# Sequence changes in a nanobody against a methylated-DNA–cysteine methyltransferase-related protein

The target is the methylated-DNA--protein-cysteine methyltransferase-related protein from Spirochaetales.

Target sequence: MTELTARIIEEIRAVPPGRVASYGEIARRAGNPRGARQVVRVLHSYSASCNLPWHRILGKDGKIRLPPGGGLEDQAALLSGEGIELKVSRNGEEIRVDMGRYGGITP

Starting nanobody, numbered sequentially along the chain: QVQLVESGGGSVQPGGSLRLSCVVSGYTFSIYSVGWFRQVPGKGLEWVSGILTRRDNPYYADSVKGRFTISQDNAKNTVYLQMNSLKPEDTAMYYCAAFLVNGGTYTLKAYWGKGTQVTVSS

Predicted complex (target, then binder):
Amino acid sequence: MTELTARIIEEIRAVPPGRVASYGEIARRAGNPRGARQVVRVLHSYSASCNLPWHRILGKDGKIRLPPGGGLEDQAALLSGEGIELKVSRNGEEIRVDMGRYGGITP
Amino acid sequence: QVQLVESGGGSVQPGGSLRLSCVVSGYTFSIYSVGWFRQVPGKGLEWVSGILTRRDNPYYADSVKGRFTISQDNAKNTVYLQMNSLKPEDTAMYYCAAFLVNGGTYTLKAYWGKGTQVTVSS
């Protein structure tokens, strides 16, 4: 495990229940502000083995991008269980977290 | 008050079949989807299958595709999971979850049943 990967894991673990962070925020805090894609790869590779709170990490727009059957239900269930309010678009096609309300908790 | 009641669990030998049922009641919200999750003690929840109820559109985890079939009977407010060709790794507590939308606030919330045990062993 590289030093950067370890820092990314630490920053992901630092997001407490009931809060969220963007991929870019995690990357910035881990010392690689252009590394949002690396954060995604770390989540994919280490979430199960390291028991990471992967559900708390979203894009800046707060949209759940995982498809139905591809993790949407998992993420929605975990966030709802932590008291995070989920919004559904009027056409029913998008689910979002208010990143302003639930994000930005780590200075 | 929203209630979800699972049934149909039990013990079977490898290669056997079980049919799980989930009855959803007491809701005043619209249902976005209903799904099945499973959990082995000491491990996290694993999503198994779900159905977008309005579109009657089923989805499956890769680990169960071709073996499990999710379906619904809207007249009975019931979602079924037909589990065929069961393997020992399918042993888990199976939970039904309903994702409901409040039409006034467009807020989505998950509601859970108490679970039904499935055990696959010789």
């Amino acid at each position: 495990m590289t030093e950067l990967t370890a820092r990314i894991i630490e920053e992901i673990r630092a997001v407490p229940p009931g809060r969220v962070a963007s991929y870019g925020e995690i990357a910035r805090r881990a010392g690689n502000p252009r590394g949002a894609r690396q954060v995604v790869r770390v989540l994919h590779s280490y979430s199960a083995s390291c028991n990471l709170p992967w559900h708390r990490i979203l894009g800046k727009d707060g949209k759940i991008r995982l498809p139905p059957g591809g993790g949407l239900e998992d993420q929605a269930a975990l966030l709802s269980g932590e008291g995070i309010e989920l919004k559904v678009s009027r056409n029913g096609e998008e689910i979002r977290v208010d990143m302003g309300r639930y994000g930005g908790i780590t200075p | 008050q929203v209630q979800l009641v699972e049934s149909g669990g039990g013990s079977v030998q490898p290669g056997g079949s079980l049919r799980l049922s989930c009855v959803v009641s007491g809701y005043t919200f619209s249902i976005y989807s209903v799904g099945w999750f499973r959990q082995v003690p000491g491990k996290g929840l694993e999503w198994v299958s779900g159905i977008l109820t309005r579109r009657d559109n089923p989805y499956y985890a890769d680990s169960v595709k071709g073996r499990f079939t999710i379906s619904q009977d809207n007249a009975k407010n019931t979602v079924y999971l037909q589990m065929n060709s069961l393997k020992p790794e399918d042993t888990a507590m199976y939970y039904c979850a309903a994702f409901l939308v409040n039409g006034g606030t467009y807020t989505l919330k998950a509601y859970w049943g108490k679970g039904t045990q499935v055990t696959v062993s010789s």

Every structure and every binding effect described here is a computed prediction, and none has been measured.

Round 1. The first reference is the starting nanobody, and the edit is Y106F + T107S, at neighbouring positions in CDR3. Tyr106 pairs backbone to backbone with the target's Val88 and lays its side chain against the target's Arg90, while Thr107 rests on the target's Glu85. Together the two changes are predicted to weaken binding, and the reference stands. The model finds no dependable placement for Phe106 or Ser107, so their contacts cannot be read. Each edit removes a small group, a hydroxyl from one side chain and a methyl from the other, but nothing here shows which loss matters.

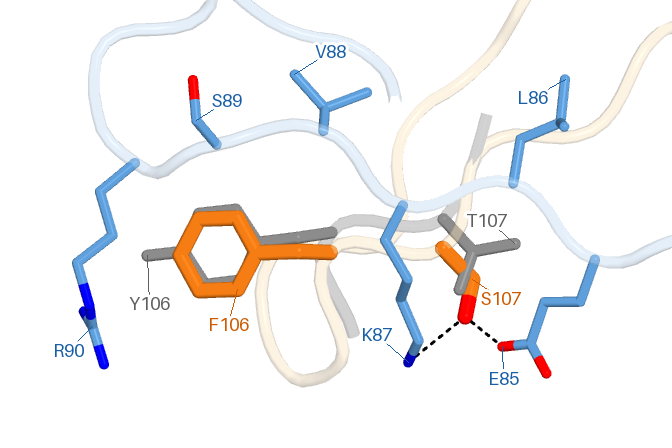
Close-up of Y106F + T107S, with the old side chains in gray, the new ones in orange and the target's residues, among them Glu85, Val88 and Arg90, in blue. Here and below, any dashes link polar atoms that lie close in one sampled model; only those that persist from model to model count as bonds in the text.

Round 2. The edit is G104D, also in CDR3. Gly104 has no steady contact with the target. The modelled interaction is essentially unchanged, so the reference is kept. Asp104 finds no steady partner either. A side chain that reaches nothing on the target probably has little to offer, and the added negative charge seems to do no harm.

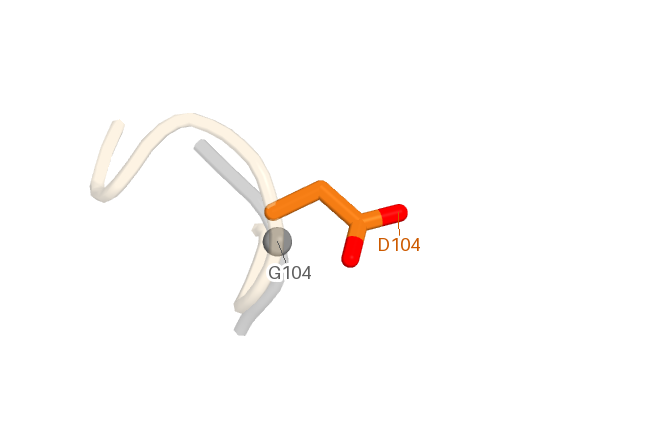
Close-up of G104D, where no target residue is close enough to be drawn.

Round 3. The edit is L108V, further along CDR3. Leu108 shares a backbone-to-backbone hydrogen bond with the target's Leu86, and its side chain sits on the target's Leu86 and Val88. With valine here, binding is predicted to weaken, and the reference does not change. The placement of Val108 is too uncertain to give contacts. Valine is also hydrophobic but smaller, so it may cover this greasy patch less well.

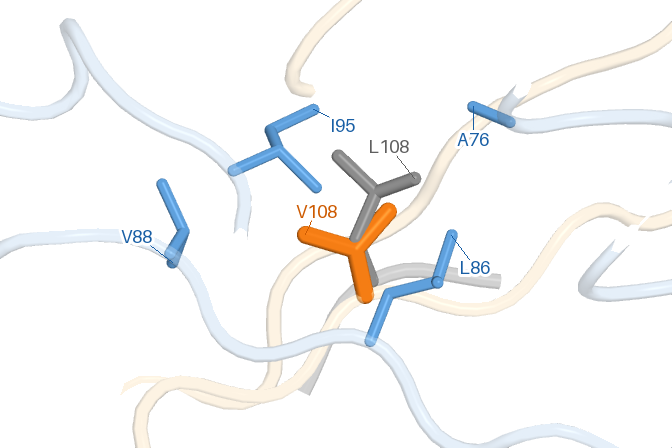
Close-up of L108V beside the target's Ala76, Leu86, Val88 and Ile95.

Round 4. The edit is Y32F + L108F, which joins a CDR1 position to the CDR3 position of the previous round. In the reference, Tyr32 lies against the target's Ile95, and Leu108 holds its place on the target's Leu86 and Val88. The modelled interaction gets weaker, and the reference stays as it was. Neither phenylalanine is placed reliably. Phenylalanine is bulkier than leucine and may not suit the site at 108, but Tyr32 loses its hydroxyl in the same step, so the effect cannot be assigned to either edit.

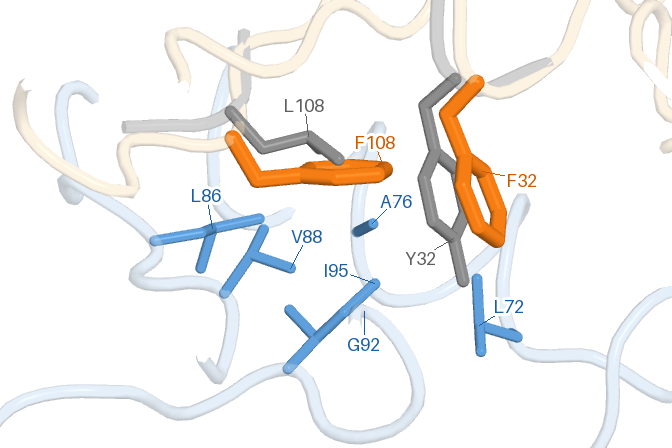
Close-up of Y32F + L108F near the target's Leu72, Leu86, Val88 and Ile95.

Round 5. The edit is Y32W, in CDR1, replacing the tyrosine that touches the target's Ile95. No real change in binding is predicted, and the reference is retained. Trp32 keeps Ile95, adds the target's Leu72, and its side chain forms a hydrogen bond to the backbone of the target's Gly92. These extra contacts bring no predicted gain, and the model does not show what offsets them.

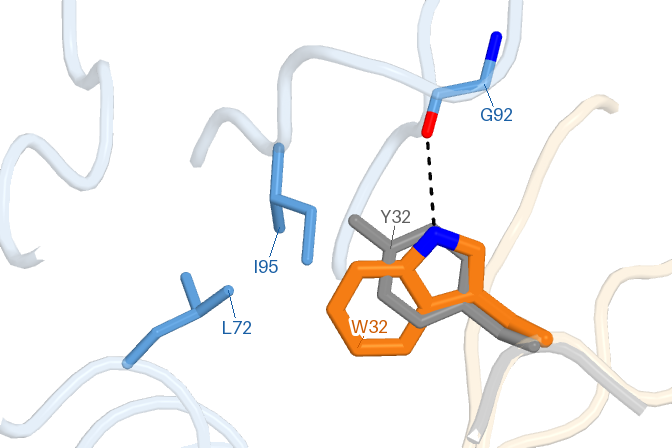
Close-up of Y32W with the target's Leu72, Gly92 and Ile95.

Round 6. The edit is Y59M, in CDR2. Tyr59 sits on the target's Pro68 and Gly69, in a loop. The change is predicted to strengthen binding, and the nanobody with Met59 becomes the reference. Met59 rests on the same two residues as the tyrosine did. Methionine is hydrophobic and suits a proline surface, but since the contacts are the same, they do not explain the gain.

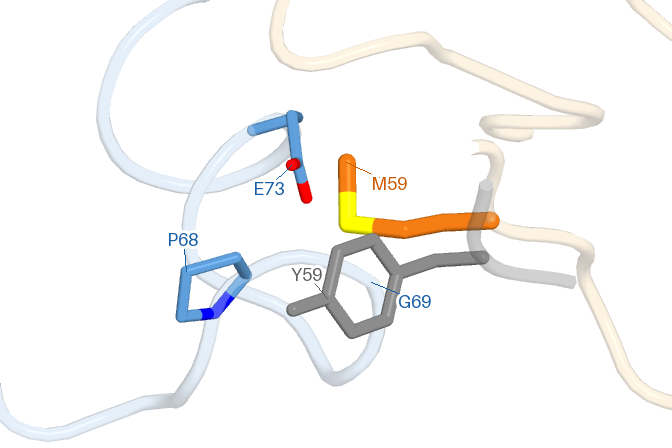
Close-up of Y59M against the target's Pro68, Gly69 and Glu73.

Round 7. The edit is A110V, near the end of CDR3. Ala110 touches the target only through its backbone, which hydrogen-bonds to Ser80 on a helix. The modelled interaction becomes much stronger, and Val110 joins Met59 in the new reference. The valine side chain now packs against Ser80, although the backbone hydrogen bond is no longer seen. Elsewhere, Leu52 gains contact with the target's Pro68 and Leu108 with its Ile95, while Phe99 loses Ala77. The larger hydrophobic side chain probably fills space that alanine leaves open.

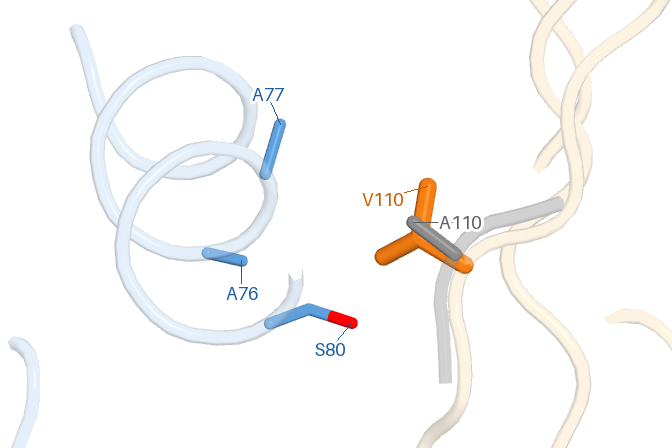
Close-up of A110V beside the target's Ala76, Ala77 and Ser80.

Round 8. G104D is tried again, now on the reference with Met59 and Val110. Gly104 still has no steady contact with the target. As before, predicted binding is about level, and the reference is unchanged. Asp104 again finds no lasting partner, which fits a position that faces away from anything useful on the target.

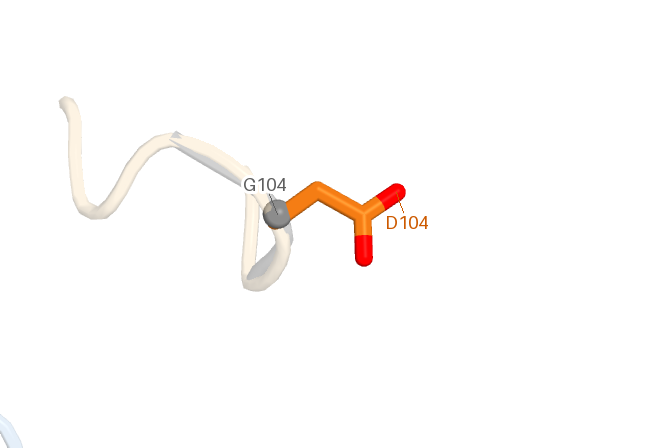
Close-up of G104D in the later design, again with no target residue close enough to be drawn.

Round 9. The edit is L108I. In the current reference, Leu108 keeps its backbone pairing with the target's Leu86, and its side chain touches Leu86, Val88 and Ile95. Isoleucine is predicted to weaken binding greatly, so leucine stays. Yet Ile108 keeps the backbone pairing and touches the same three residues. Around it, the backbone of Trp47, a framework residue, gains a hydrogen bond to the target's Asp74, Tyr106 reaches Val88, and Leu52 loses Pro68. The two side chains are equal in size and similarly greasy, so the difference may lie in their shape; the contacts alone do not account for so large a drop.

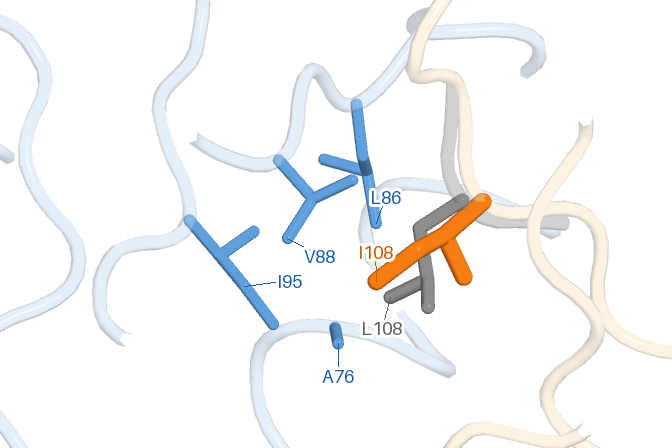
Close-up of L108I with the target's Ala76, Leu86, Val88 and Ile95.

Round 10. The edit is L52F + V110P, one change in CDR2 and one in CDR3. Leu52 sits on the target's Pro68, and Val110 packs against its Ser80. The pair is predicted to weaken binding, and the reference is kept. Phe52 holds Pro68 and adds the target's Glu73, while Pro110 still touches Ser80. The backbone of Trp47 gains a hydrogen bond to Asp74, and Phe99 loses Glu73. The local contacts mostly survive, so they do not explain the loss, and the two edits cannot be separated.

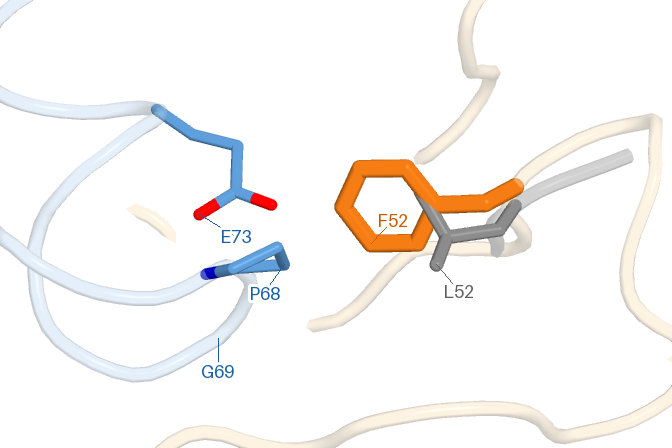
Close-up of the L52F part of the edit, beside the target's Pro68, Gly69 and Glu73.

Round 11. The edit is R55S + Y106F, in CDR2 and CDR3. Arg55 only grazes the target's Glu93, while Tyr106 pairs with the backbone of Val88 and leans on Arg90. The modelled interaction holds steady, and the reference remains. Ser55 has no steady contact, but Phe106 keeps both of the tyrosine's. Trp47 again gains its backbone hydrogen bond to Asp74, and Tyr32 loses Ile95. The aromatic ring at 106 seems to matter more than its hydroxyl, unless one edit is masking the effect of the other.

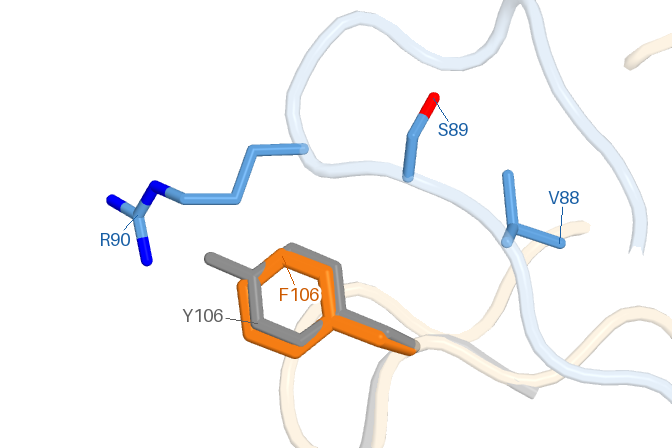
Close-up of the Y106F part of the edit, near the target's Val88, Ser89 and Arg90.

Round 12. The edit is S33E + F99Y, in CDR1 and CDR3. Ser33 has no steady contact with the target, and Phe99 lies on the target's Glu73 and Ala76. The pair is predicted to strengthen binding, and the reference now carries Glu33, Met59, Tyr99 and Val110. Tyr99 keeps both of the phenylalanine's contacts, and its side chain adds a hydrogen bond to the backbone of Glu73. Glu33 packs against Glu73 with two like charges close together, which on its own should be unfavourable. Phe37 gains Asp74, Val110 gains Ala77 and recovers the backbone hydrogen bond to Ser80, and Leu108 loses Ile95. The tyrosine hydroxyl is a plausible source of the gain, but the round does not isolate it.

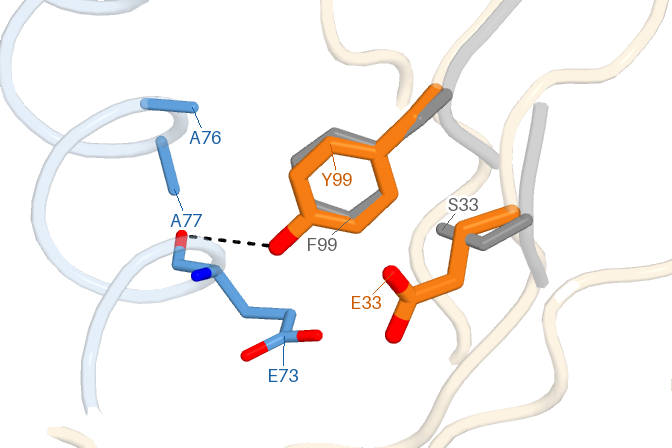
Close-up of S33E + F99Y around the target's Glu73, Ala76 and Ala77.

Round 13. The edit is M59Y, which restores the original CDR2 residue in the improved design. Met59 sits on the target's Pro68 and Gly69. Predicted binding barely moves, and the reference keeps methionine. Tyr59 touches the same two residues. The advantage that methionine showed in the starting design does not show here, so either side chain seems able to cover this loop.

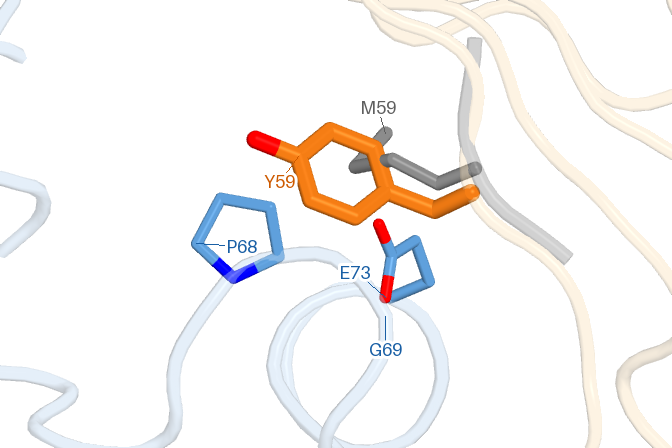
Close-up of M59Y against the target's Pro68, Gly69 and Glu73.

Round 14. The edit is T105D, in CDR3. The backbone of Thr105 hydrogen-bonds to the target's Lys87. The computed effect is neutral, and the reference stands. Asp105 keeps that backbone hydrogen bond, Leu108 regains Ile95, and Thr107 loses Lys87. Since the backbone makes the contact at 105, the side chain probably counts for little; no salt bridge to Lys87 appears, despite the opposite charges.

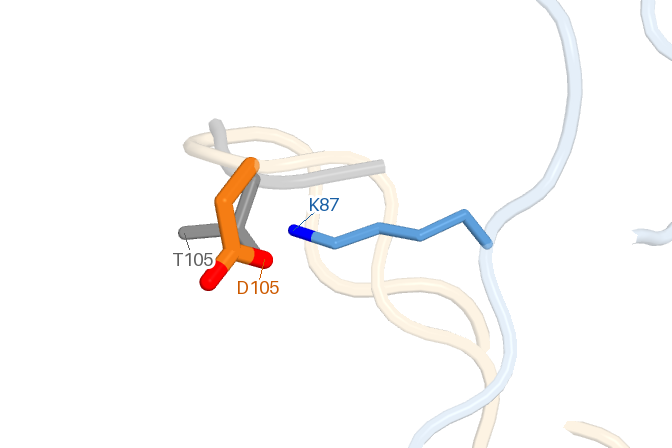
Close-up of T105D beside the target's Lys87.

Round 15. The edit is Y106I + L108F, two nearby CDR3 positions. Tyr106 pairs with the backbone of Val88 and rests on Arg90; Leu108 pairs with the backbone of Leu86 and covers Leu86 and Val88. Binding is predicted to become far weaker, and the reference is unchanged. Both backbone pairings persist, but Ile106 no longer touches Arg90, and Phe108 trades Val88 for Ala76 and Ile95. The loss of an aromatic ring at 106 and the added bulk at 108 may both contribute, in proportions that cannot be told.

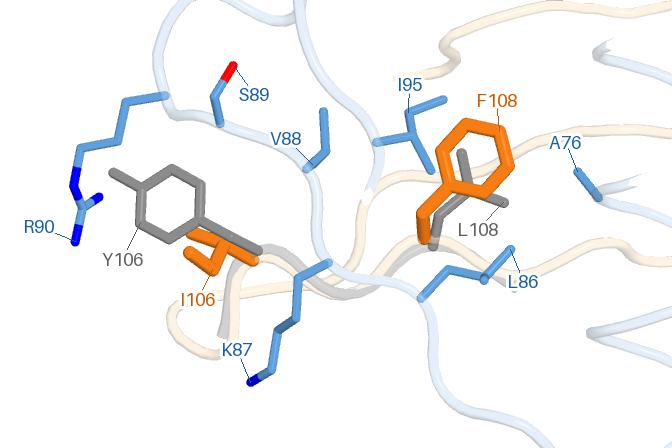
Close-up of Y106I + L108F near the target's Ala76, Leu86, Val88, Arg90 and Ile95.

Round 16. The edit is E33A + V110A, in CDR1 and CDR3. Glu33 packs on Glu73 despite the matching charge, and Val110 touches Ala77 and Ser80, with a backbone hydrogen bond to Ser80. The modelled interaction weakens severely, and the reference is retained. Neither alanine can be placed with confidence. Lost bulk at 110 would fit the gain seen when valine arrived there, but the change at 33 may share the blame.

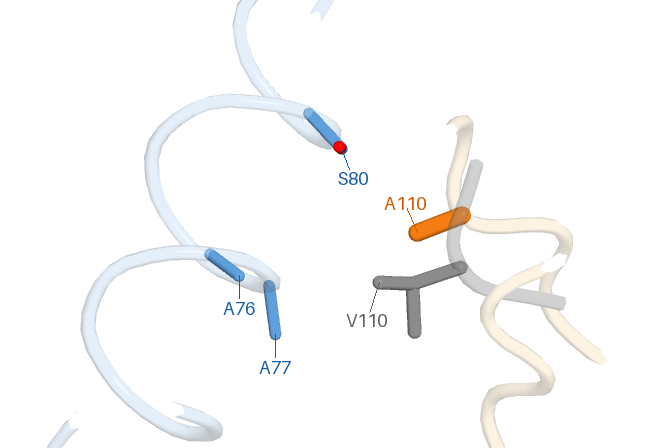
Close-up of the V110A part of the edit, beside the target's Ala76, Ala77 and Ser80.

Round 17. The edit is Y99N, in CDR3. Tyr99 packs on Glu73 and Ala76, and its side chain hydrogen-bonds to the backbone of Glu73. Asparagine is predicted to weaken binding drastically, and tyrosine stays in the reference. The nanobody settles in a different position on the target, where Asn99 just brushes Ile105. Asparagine is polar but smaller and has no aromatic ring, so it probably cannot replace the tyrosine's broad contact.

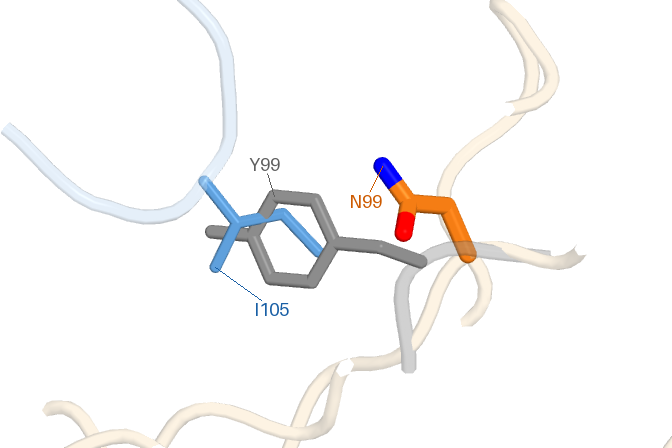
Close-up of Y99N in its own modelled position, with the earlier binder laid over it and the target's Ile105 drawn.

Round 18. The edit is L108N. Leu108 again pairs with the backbone of Leu86 and covers Leu86 and Val88. A large loss of binding is predicted, and the reference does not change. No trustworthy placement emerges for Asn108. A polar side chain is likely a poor match for this hydrophobic patch.

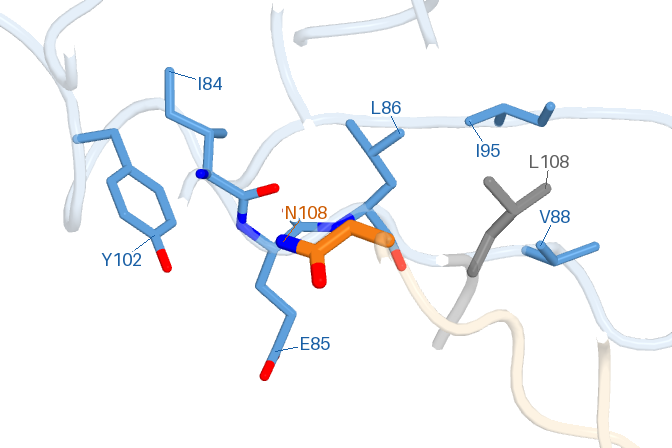
Close-up of L108N laid onto the earlier design's position, with the target's Leu86, Val88, Ile95 and Tyr102 among the residues drawn.

Round 19. The edit is E33Y, in CDR1. Glu33 packs on Glu73, like charge beside like charge. Tyrosine is predicted to make binding much weaker, and Glu33 is kept. Tyr33 still packs on Glu73. Nearby, the side chains of Tyr32 and Arg55 gain hydrogen bonds to the backbones of Gly92 and Asn91, and Tyr32 also packs on Gly92. In exchange, Tyr32 loses Ile95, Met59 loses Gly69 and Tyr99 loses Ala76. Removing the like charge does not help, perhaps because the bulkier tyrosine disturbs its neighbours.

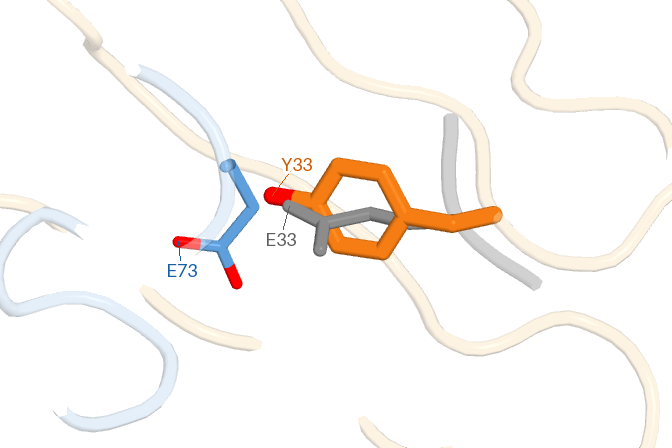
Close-up of E33Y beside the target's Glu73.

The best design overall is the last reference, which carries S33E, Y59M, F99Y and A110V. Its predicted binding is far stronger than that of the starting nanobody, and its modelled interface is confident.

Final nanobody: QVQLVESGGGSVQPGGSLRLSCVVSGYTFSIYEVGWFRQVPGKGLEWVSGILTRRDNPMYADSVKGRFTISQDNAKNTVYLQMNSLKPEDTAMYYCAAYLVNGGTYTLKVYWGKGTQVTVSS

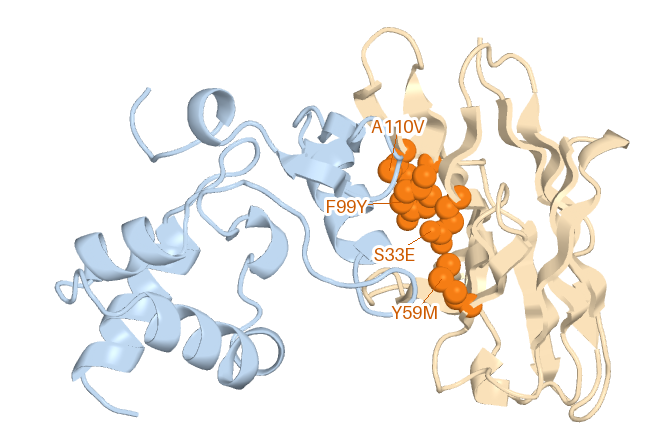
The whole final complex, with the target in pale blue, the binder in pale orange and the side chains that differ from the start as orange spheres.

Taken together, the predictions favor a binder that meets this target mainly through CDR3. Position 108 is the most demanding: it wants leucine over the target's Leu86 and Val88. Valine, isoleucine and asparagine each weaken predicted binding on their own, and phenylalanine does no better in the two pairs that contain it. Position 110 favors valine against Ala77 and Ser80; alanine is much poorer in the starting context, while proline was seen only in a losing pair. Position 99 calls for a large aromatic side chain on Glu73 and Ala76. Tyrosine is the better supported choice, though its edge over phenylalanine was seen only alongside S33E, and asparagine is to be avoided.

Position 106 appears to want an aromatic ring against Arg90, a lesson that rests only on paired edits. At 59, methionine or tyrosine can cover Pro68 and Gly69, and at 32, tyrosine or tryptophan serves about equally. At 33, glutamate is clearly favored over tyrosine, even though it sits beside the target's Glu73; its merit over serine or alanine is not isolated, and a positively charged side chain there remains untried. Positions 104 and 105 accept aspartate without predicted gain, so they offer freedom rather than binding strength. The broader caution is that matching contacts do not guarantee matching predicted strength, as isoleucine at 108 shows.